Client: My target is the bacterial ATP synthase epsilon chain: MKTFQLDIVTPRQLFYSGPAEQLSFQSVDGSYGVLPGHEPTLTALSEGEVSFVVDGEWRYAVTSDGFVEIMPGYVRMLTMAAVRPEDIDAQRAQRAKERAQEQLKHQQNQQDYFRSQAALARALTRLKYARRKSS

My starting nanobody, numbered sequentially along the chain, is: QVQLQESGGGLVQAGGSLRLSCAASGRTFSIKIVGWFRQAPGTEREFVAAIDWSEGSPYYADSVKGRFTISIDKAKNTVYLQMNSLKPEDTAVYYCAAKASTGRGRSRLYWGQGTQVTVSS

Folding the sequences together gives this model.
Amino acid sequence: MKTFQLDIVTPRQLFYSGPAEQLSFQSVDGSYGVLPGHEPTLTALSEGEVSFVVDGEWRYAVTSDGFVEIMPGYVRMLTMAAVRPEDIDAQRAQRAKERAQEQLKHQQNQQDYFRSQAALARALTRLKYARRKSS
Amino acid sequence: QVQLQESGGGLVQAGGSLRLSCAASGRTFSIKIVGWFRQAPGTEREFVAAIDWSEGSPYYADSVKGRFTISIDKAKNTVYLQMNSLKPEDTAVYYCAAKASTGRGRSRLYWGQGTQVTVSS
């Protein structure tokens, strides 16, 4: 077996669902790697970069805290937020546009939107800071 | 540094309800996310629900969506799992788990001892 099923799931969406050849993420004890056939394991996901291989090509996400459920044939990564690095500014622009459109109907949804984006922005900022401070 | 204690398990009829509690103590300010997991005899531990400690955003496994509700009372440092419309397949030991910061960008995964839920047909 050369692949396993990878699901990266958030409360809002299924960020990725499909085959993967390899997965790497940040856990409580540093970087953690998964290949097909990994023994059953449940571990924590720390905010940071996630990388995985699909059809021989690397793909990346930035995630918040969560949990990772690992089985021989699948991995389910459960996180509160996930985004591709290249989509950060586009996602902010789209959500700001959606917020403006929603203000025509309901003002309350604006605060919830900002809280979700603020959490992701803090995670990305901490990632930048950690890289500058690493030895 | 963080201790977790589950309670509220027991025997209940199919279709009934139970509310589980997970009381956190110790360095509770360092908790980032709390989750409920369950394990039936002869199976691997599986995810049930999780909640962000600070934002309170819940997440559920597909098998429990619409029936279970996770919530948090930060004043009491307690996470709840309200389980409605219980089925025999929900029978398991339910575990609370927390990911908490230990400083310097490090964290740790803490587990409770578990509470038994048995749903009779």

How does it sit?

Consultant: All structures and outcomes here are computational predictions about the interface, not measurements. The binder's I33, F37, A50 and L109 gather around target F67, while its Y59 lies against target V9, T10, P11 and L78. Binder K99 forms a salt bridge with target D65, and framework F47 makes a backbone hydrogen bond to target E69.

Client: What do S57Y, P58T and K99L do to the binder?

Consultant: The mutant ranks far lower, with no reliable pose. Leucine cannot keep K99's salt bridge to target D65, but the two CDR2 mutations could also be responsible.

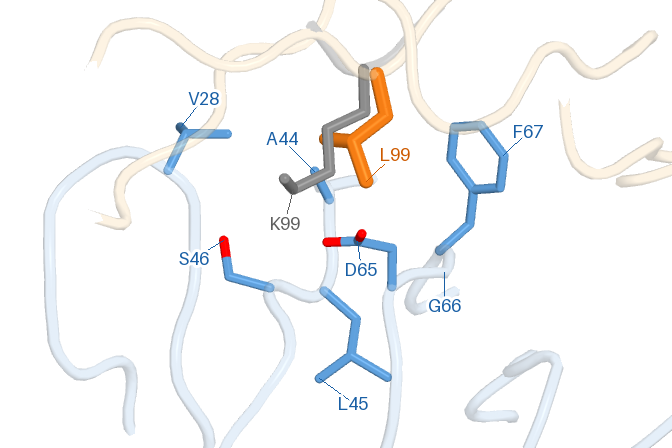
K99L overlaid on the earlier pose near target A44 and D65, with the old side chain gray, the new orange and the target blue. Each close-up shows one of several predicted models, with close polar atoms joined by dashes; the discussion ignores those that don't recur across predictions.

Client: And S57Y alone?

Consultant: It is computed to be strongly unfavorable, again without a credible pose. The serine only grazes target M80, so I infer that added bulk is the difficulty.

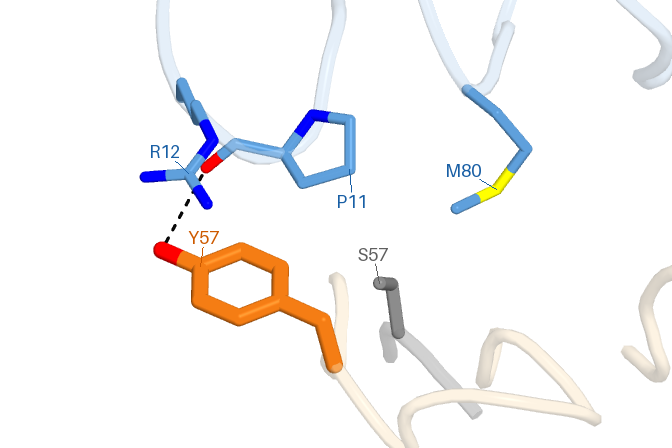
S57Y with target P11, R12 and M80.

Client: How about D52S, Y59I and R108Y?

Consultant: This mutant is predicted to bind more tightly and becomes the current lead. In CDR2, S52 still touches target M80, I59 keeps the tyrosine's partners and adds M80, and S57 now meets target P11. In CDR3, Y108 skims target V28, as arginine did. Removing a charge and adding an aliphatic side chain plausibly suit the nonpolar M80, though the contributions cannot be separated.

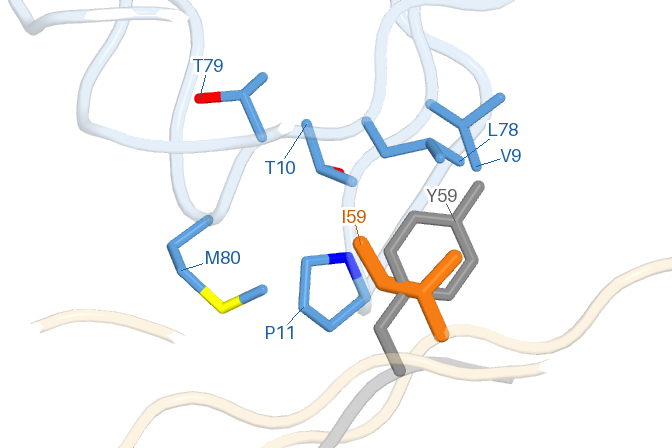
Y59I with target V9, P11, L78 and M80.

Client: What about S52R, A97D and S107A?

Consultant: They are predicted to destabilize the complex severely, leaving its pose uncertain. The first two introduce charges near target M80 and F67, which may be costly, but S107A could matter too.

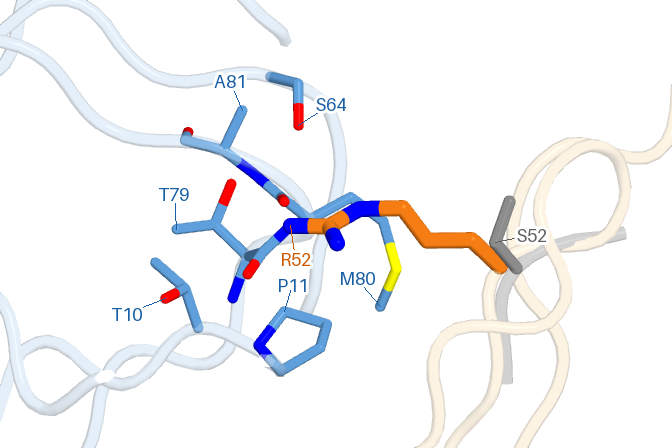
S52R overlaid on the earlier pose near target T79 and M80.

Client: What happens with K32Y, I33L and K99T?

Consultant: The ranking is essentially unchanged, so the current lead stays. T99 gives up the salt bridge and settles against target A44, G66 and F67. In CDR1, Y32 adds target M80 and L33 adds target T79, while binder S107 gains a backbone hydrogen bond to target S46. These gains may offset the lost bridge.

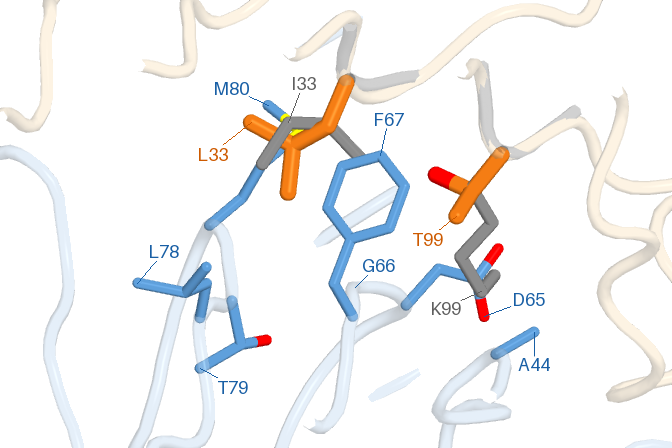
K99T and I33L with target A44, D65, F67 and M80.

Client: And S57Y on the current lead?

Consultant: It is predicted to weaken binding. A pose survives in this background, but tyrosine contacts target P11 just as serine does, gaining no new partner for its size.

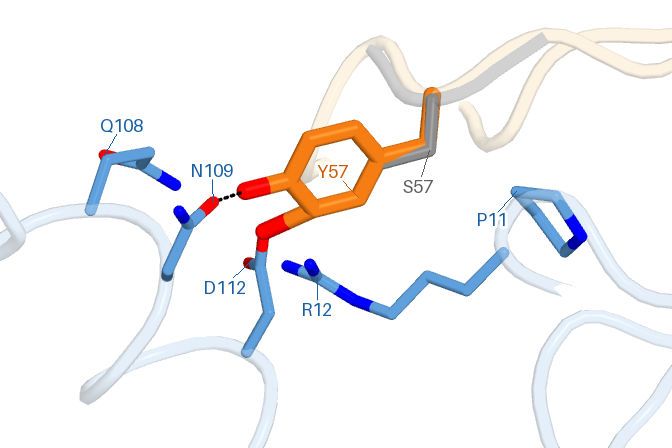
S57Y with target P11 and R12.

Client: How do P58A and I59Y fare?

Consultant: They rank much lower. Residue 58 stays marginal to target P11. Y59 hydrogen-bonds to the backbone of target L78 and T79 but loses target V9, T10 and M80, and binder A50 leaves target F67. The hydrogen bonds apparently fail to repay the lost packing.

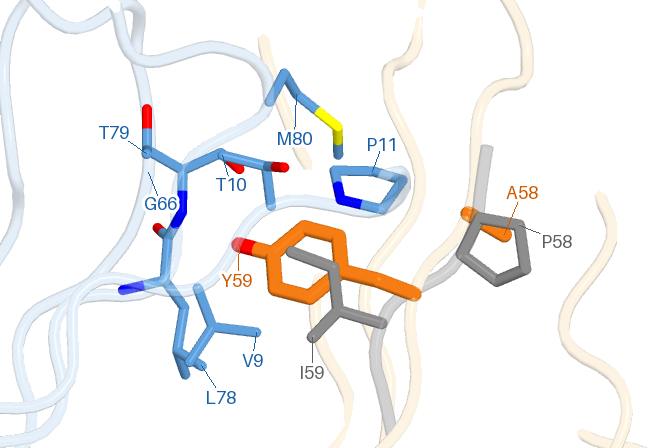
I59Y and P58A with target P11, L78 and T79.

Client: What of V34D, A97I and L109F?

Consultant: The combination is computed to be highly unfavorable and yields no dependable pose. All three binder positions border target F67, where a charge or extra bulk might disrupt the fit.

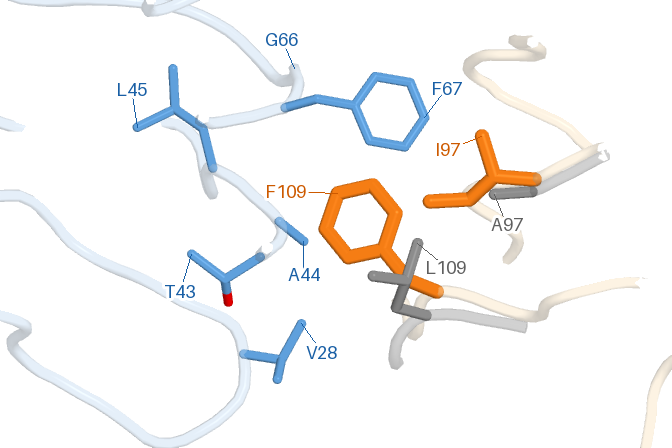
L109F and A97I overlaid on the earlier pose near target T43, A44 and F67.

Client: Suppose we take I33L, I59P and Y108S?

Consultant: The mutant ranks far lower, and its placement is unresolved. I33L was tolerated in another combination, so I suspect the other two: proline may distort the backbone facing target L78, and serine removes the ring near target V28.

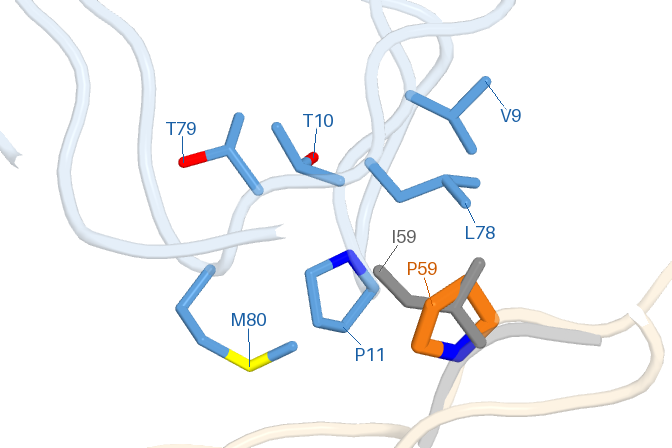
I59P overlaid on the earlier pose near target V9, P11 and L78.

Client: And V34L, S107R and L109D?

Consultant: They are predicted to weaken binding sharply, with no trustworthy pose. L109 rests on target T43, A44 and F67, where aspartate could mean burying a charge, although no mutation is isolated here.

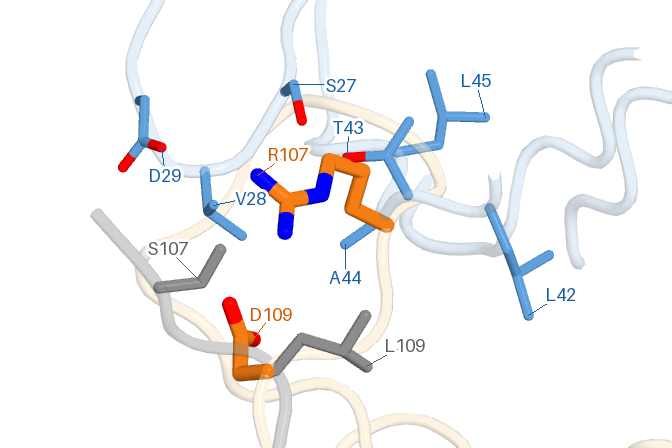
L109D and S107R overlaid on the earlier pose near target V28, T43 and A44.

Client: What does P58T do alone?

Consultant: It is predicted to stabilize the complex and joins the current lead. Threonine only brushes target P11 and M80, while binder I33 trades target G66 for D65. These contacts hardly explain the gain; replacing proline may relax CDR2.

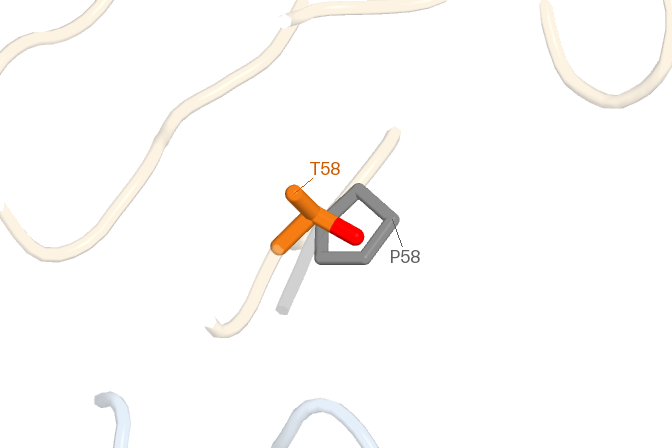
P58T, with no target residue close enough to be drawn.

Client: And S107A alone?

Consultant: It is computed to be very unfavorable, and no convincing pose emerges. Serine's faint contacts with target V28 and S46 do not account for so large an effect.

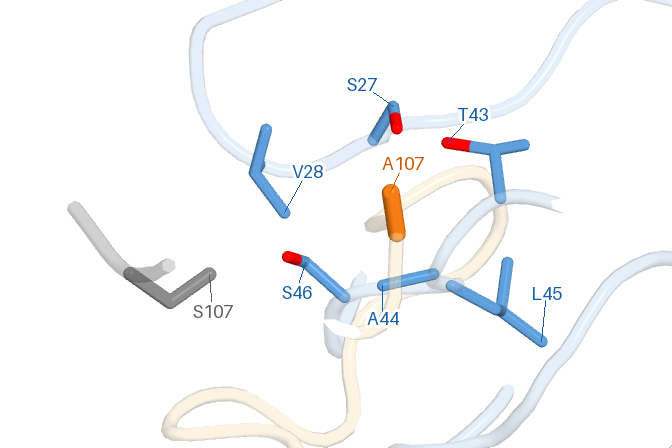
S107A overlaid on the earlier pose near target V28 and S46.

Client: How about I59Y with S107G?

Consultant: The pair is predicted to bind more weakly. Y59 picks up target V9 but loses T79 and M80, G107 no longer reaches target S46, and binder K99 slips off target L45. Either mutation could be responsible.

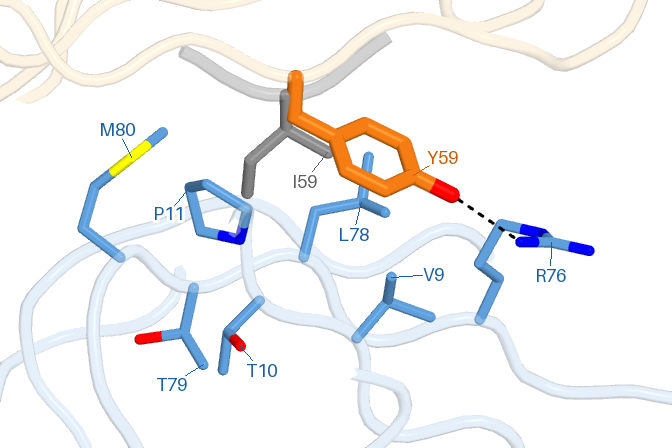
I59Y with target V9, L78, T79 and M80.

Client: What about K99V with S107A?

Consultant: This mutant ranks higher and becomes the current lead. V99 exchanges the salt bridge for packing against target A44 and F67, and binder A97 also closes on F67. A107 now rests against target S46 and hydrogen-bonds to it through the backbone. Since S107A alone fares badly, I infer that the shorter residue at 99 lets CDR3 settle differently.

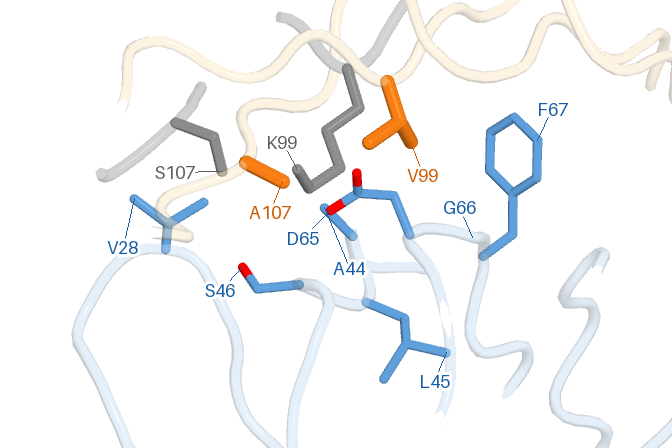
K99V and S107A with target A44, S46, D65 and F67.

Client: And I51V, A97I and R106Q?

Consultant: They are predicted to destabilize the complex greatly. V51 remains peripheral to target M80, and I97 adds target L42, but Q106 loses arginine's hydrogen bond to the backbone of target V28. The pose shifts, and binder F47's bond to target E69 disappears. Crowding at 97 may contribute.

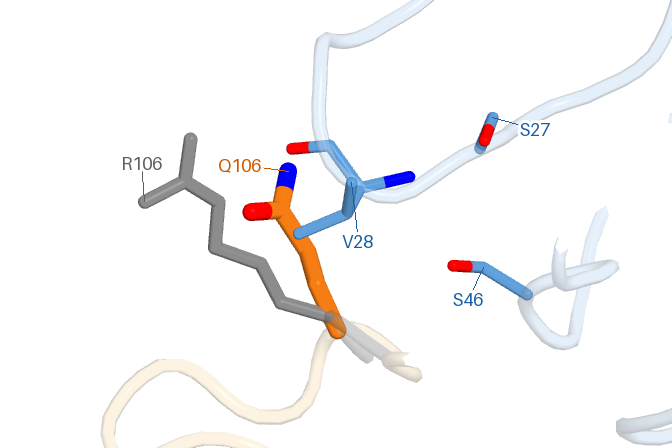
R106Q with target S27, V28 and S46.

Client: What do I59Y and A107S give?

Consultant: They rank lower. Y59 hydrogen-bonds to the backbone of target T79, and S107 to target D65, yet Y59 leaves target V9, and both it and binder I33 lose target M80. Nonpolar packing again seems worth more than the added hydrogen bonds.

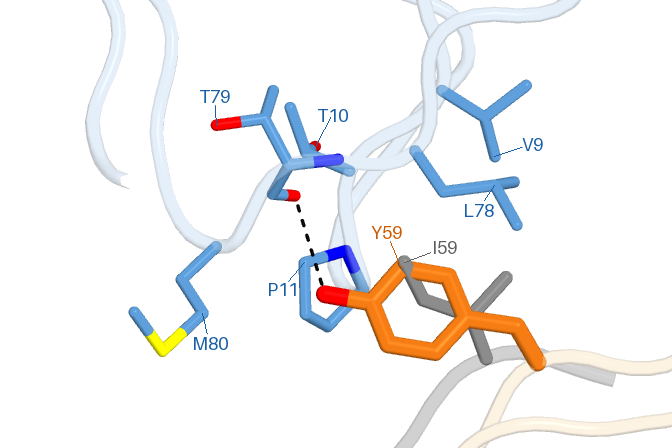
I59Y with target P11, L78, T79 and M80.

Client: And S52D, I59Y and Y108R?

Consultant: Restoring these starting residues is predicted to weaken binding substantially. D52 and R108 still touch target M80 and V28, respectively, but Y59 loses target T10 and M80, and binder A107 loses its packing against target S46. The earlier trio evidently still matters as a group.

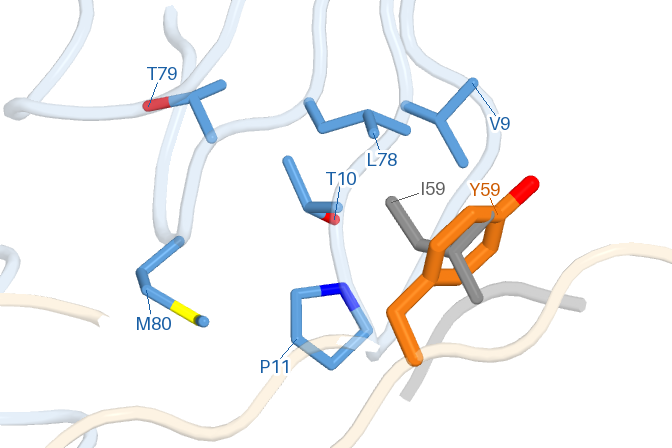
I59Y with target V9, T10, L78 and M80.

Client: Which design ranks best overall?

Consultant: The one carrying D52S, P58T, Y59I, K99V, S107A and R108Y. It ranks far above the start, with a confidently predicted interface, though real binding is unknown.

Its sequence is: QVQLQESGGGLVQAGGSLRLSCAASGRTFSIKIVGWFRQAPGTEREFVAAISWSEGSTIYADSVKGRFTISIDKAKNTVYLQMNSLKPEDTAVYYCAAVASTGRGRAYLYWGQGTQVTVSS

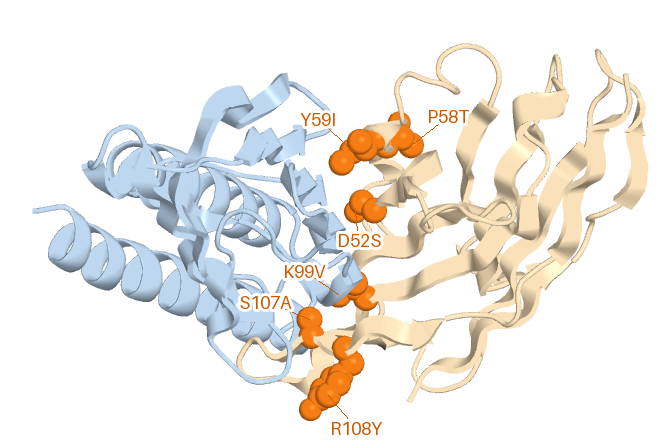
The whole final complex, with the target pale blue, the binder pale orange and side chains differing from the start as orange spheres.

Client: So what does this target want from a binder?

Consultant: The predictions favor nonpolar cover for two target patches. Around target L42, A44 and F67, that comes from binder I33, F37, A97, V99, L109 and W111. Across target V9, P11, L78 and M80, it comes chiefly from I59, flanked by small polar S52, S57 and T58. Every mutant restoring tyrosine at 59 ranks lower, though always alongside other mutations.

They also favor keeping the hydrogen bonds from binder F47 to target E69, R106 to target V28, and G105 and A107 to target S46, with Y108 beside target V28. The salt bridge to target D65 appears dispensable. Avoid tyrosine at binder position 57 and alanine at 107 while K99 remains. On the weaker evidence of combined mutations, also avoid proline at 59, charge at 52, and charge or extra bulk at 97 and 109.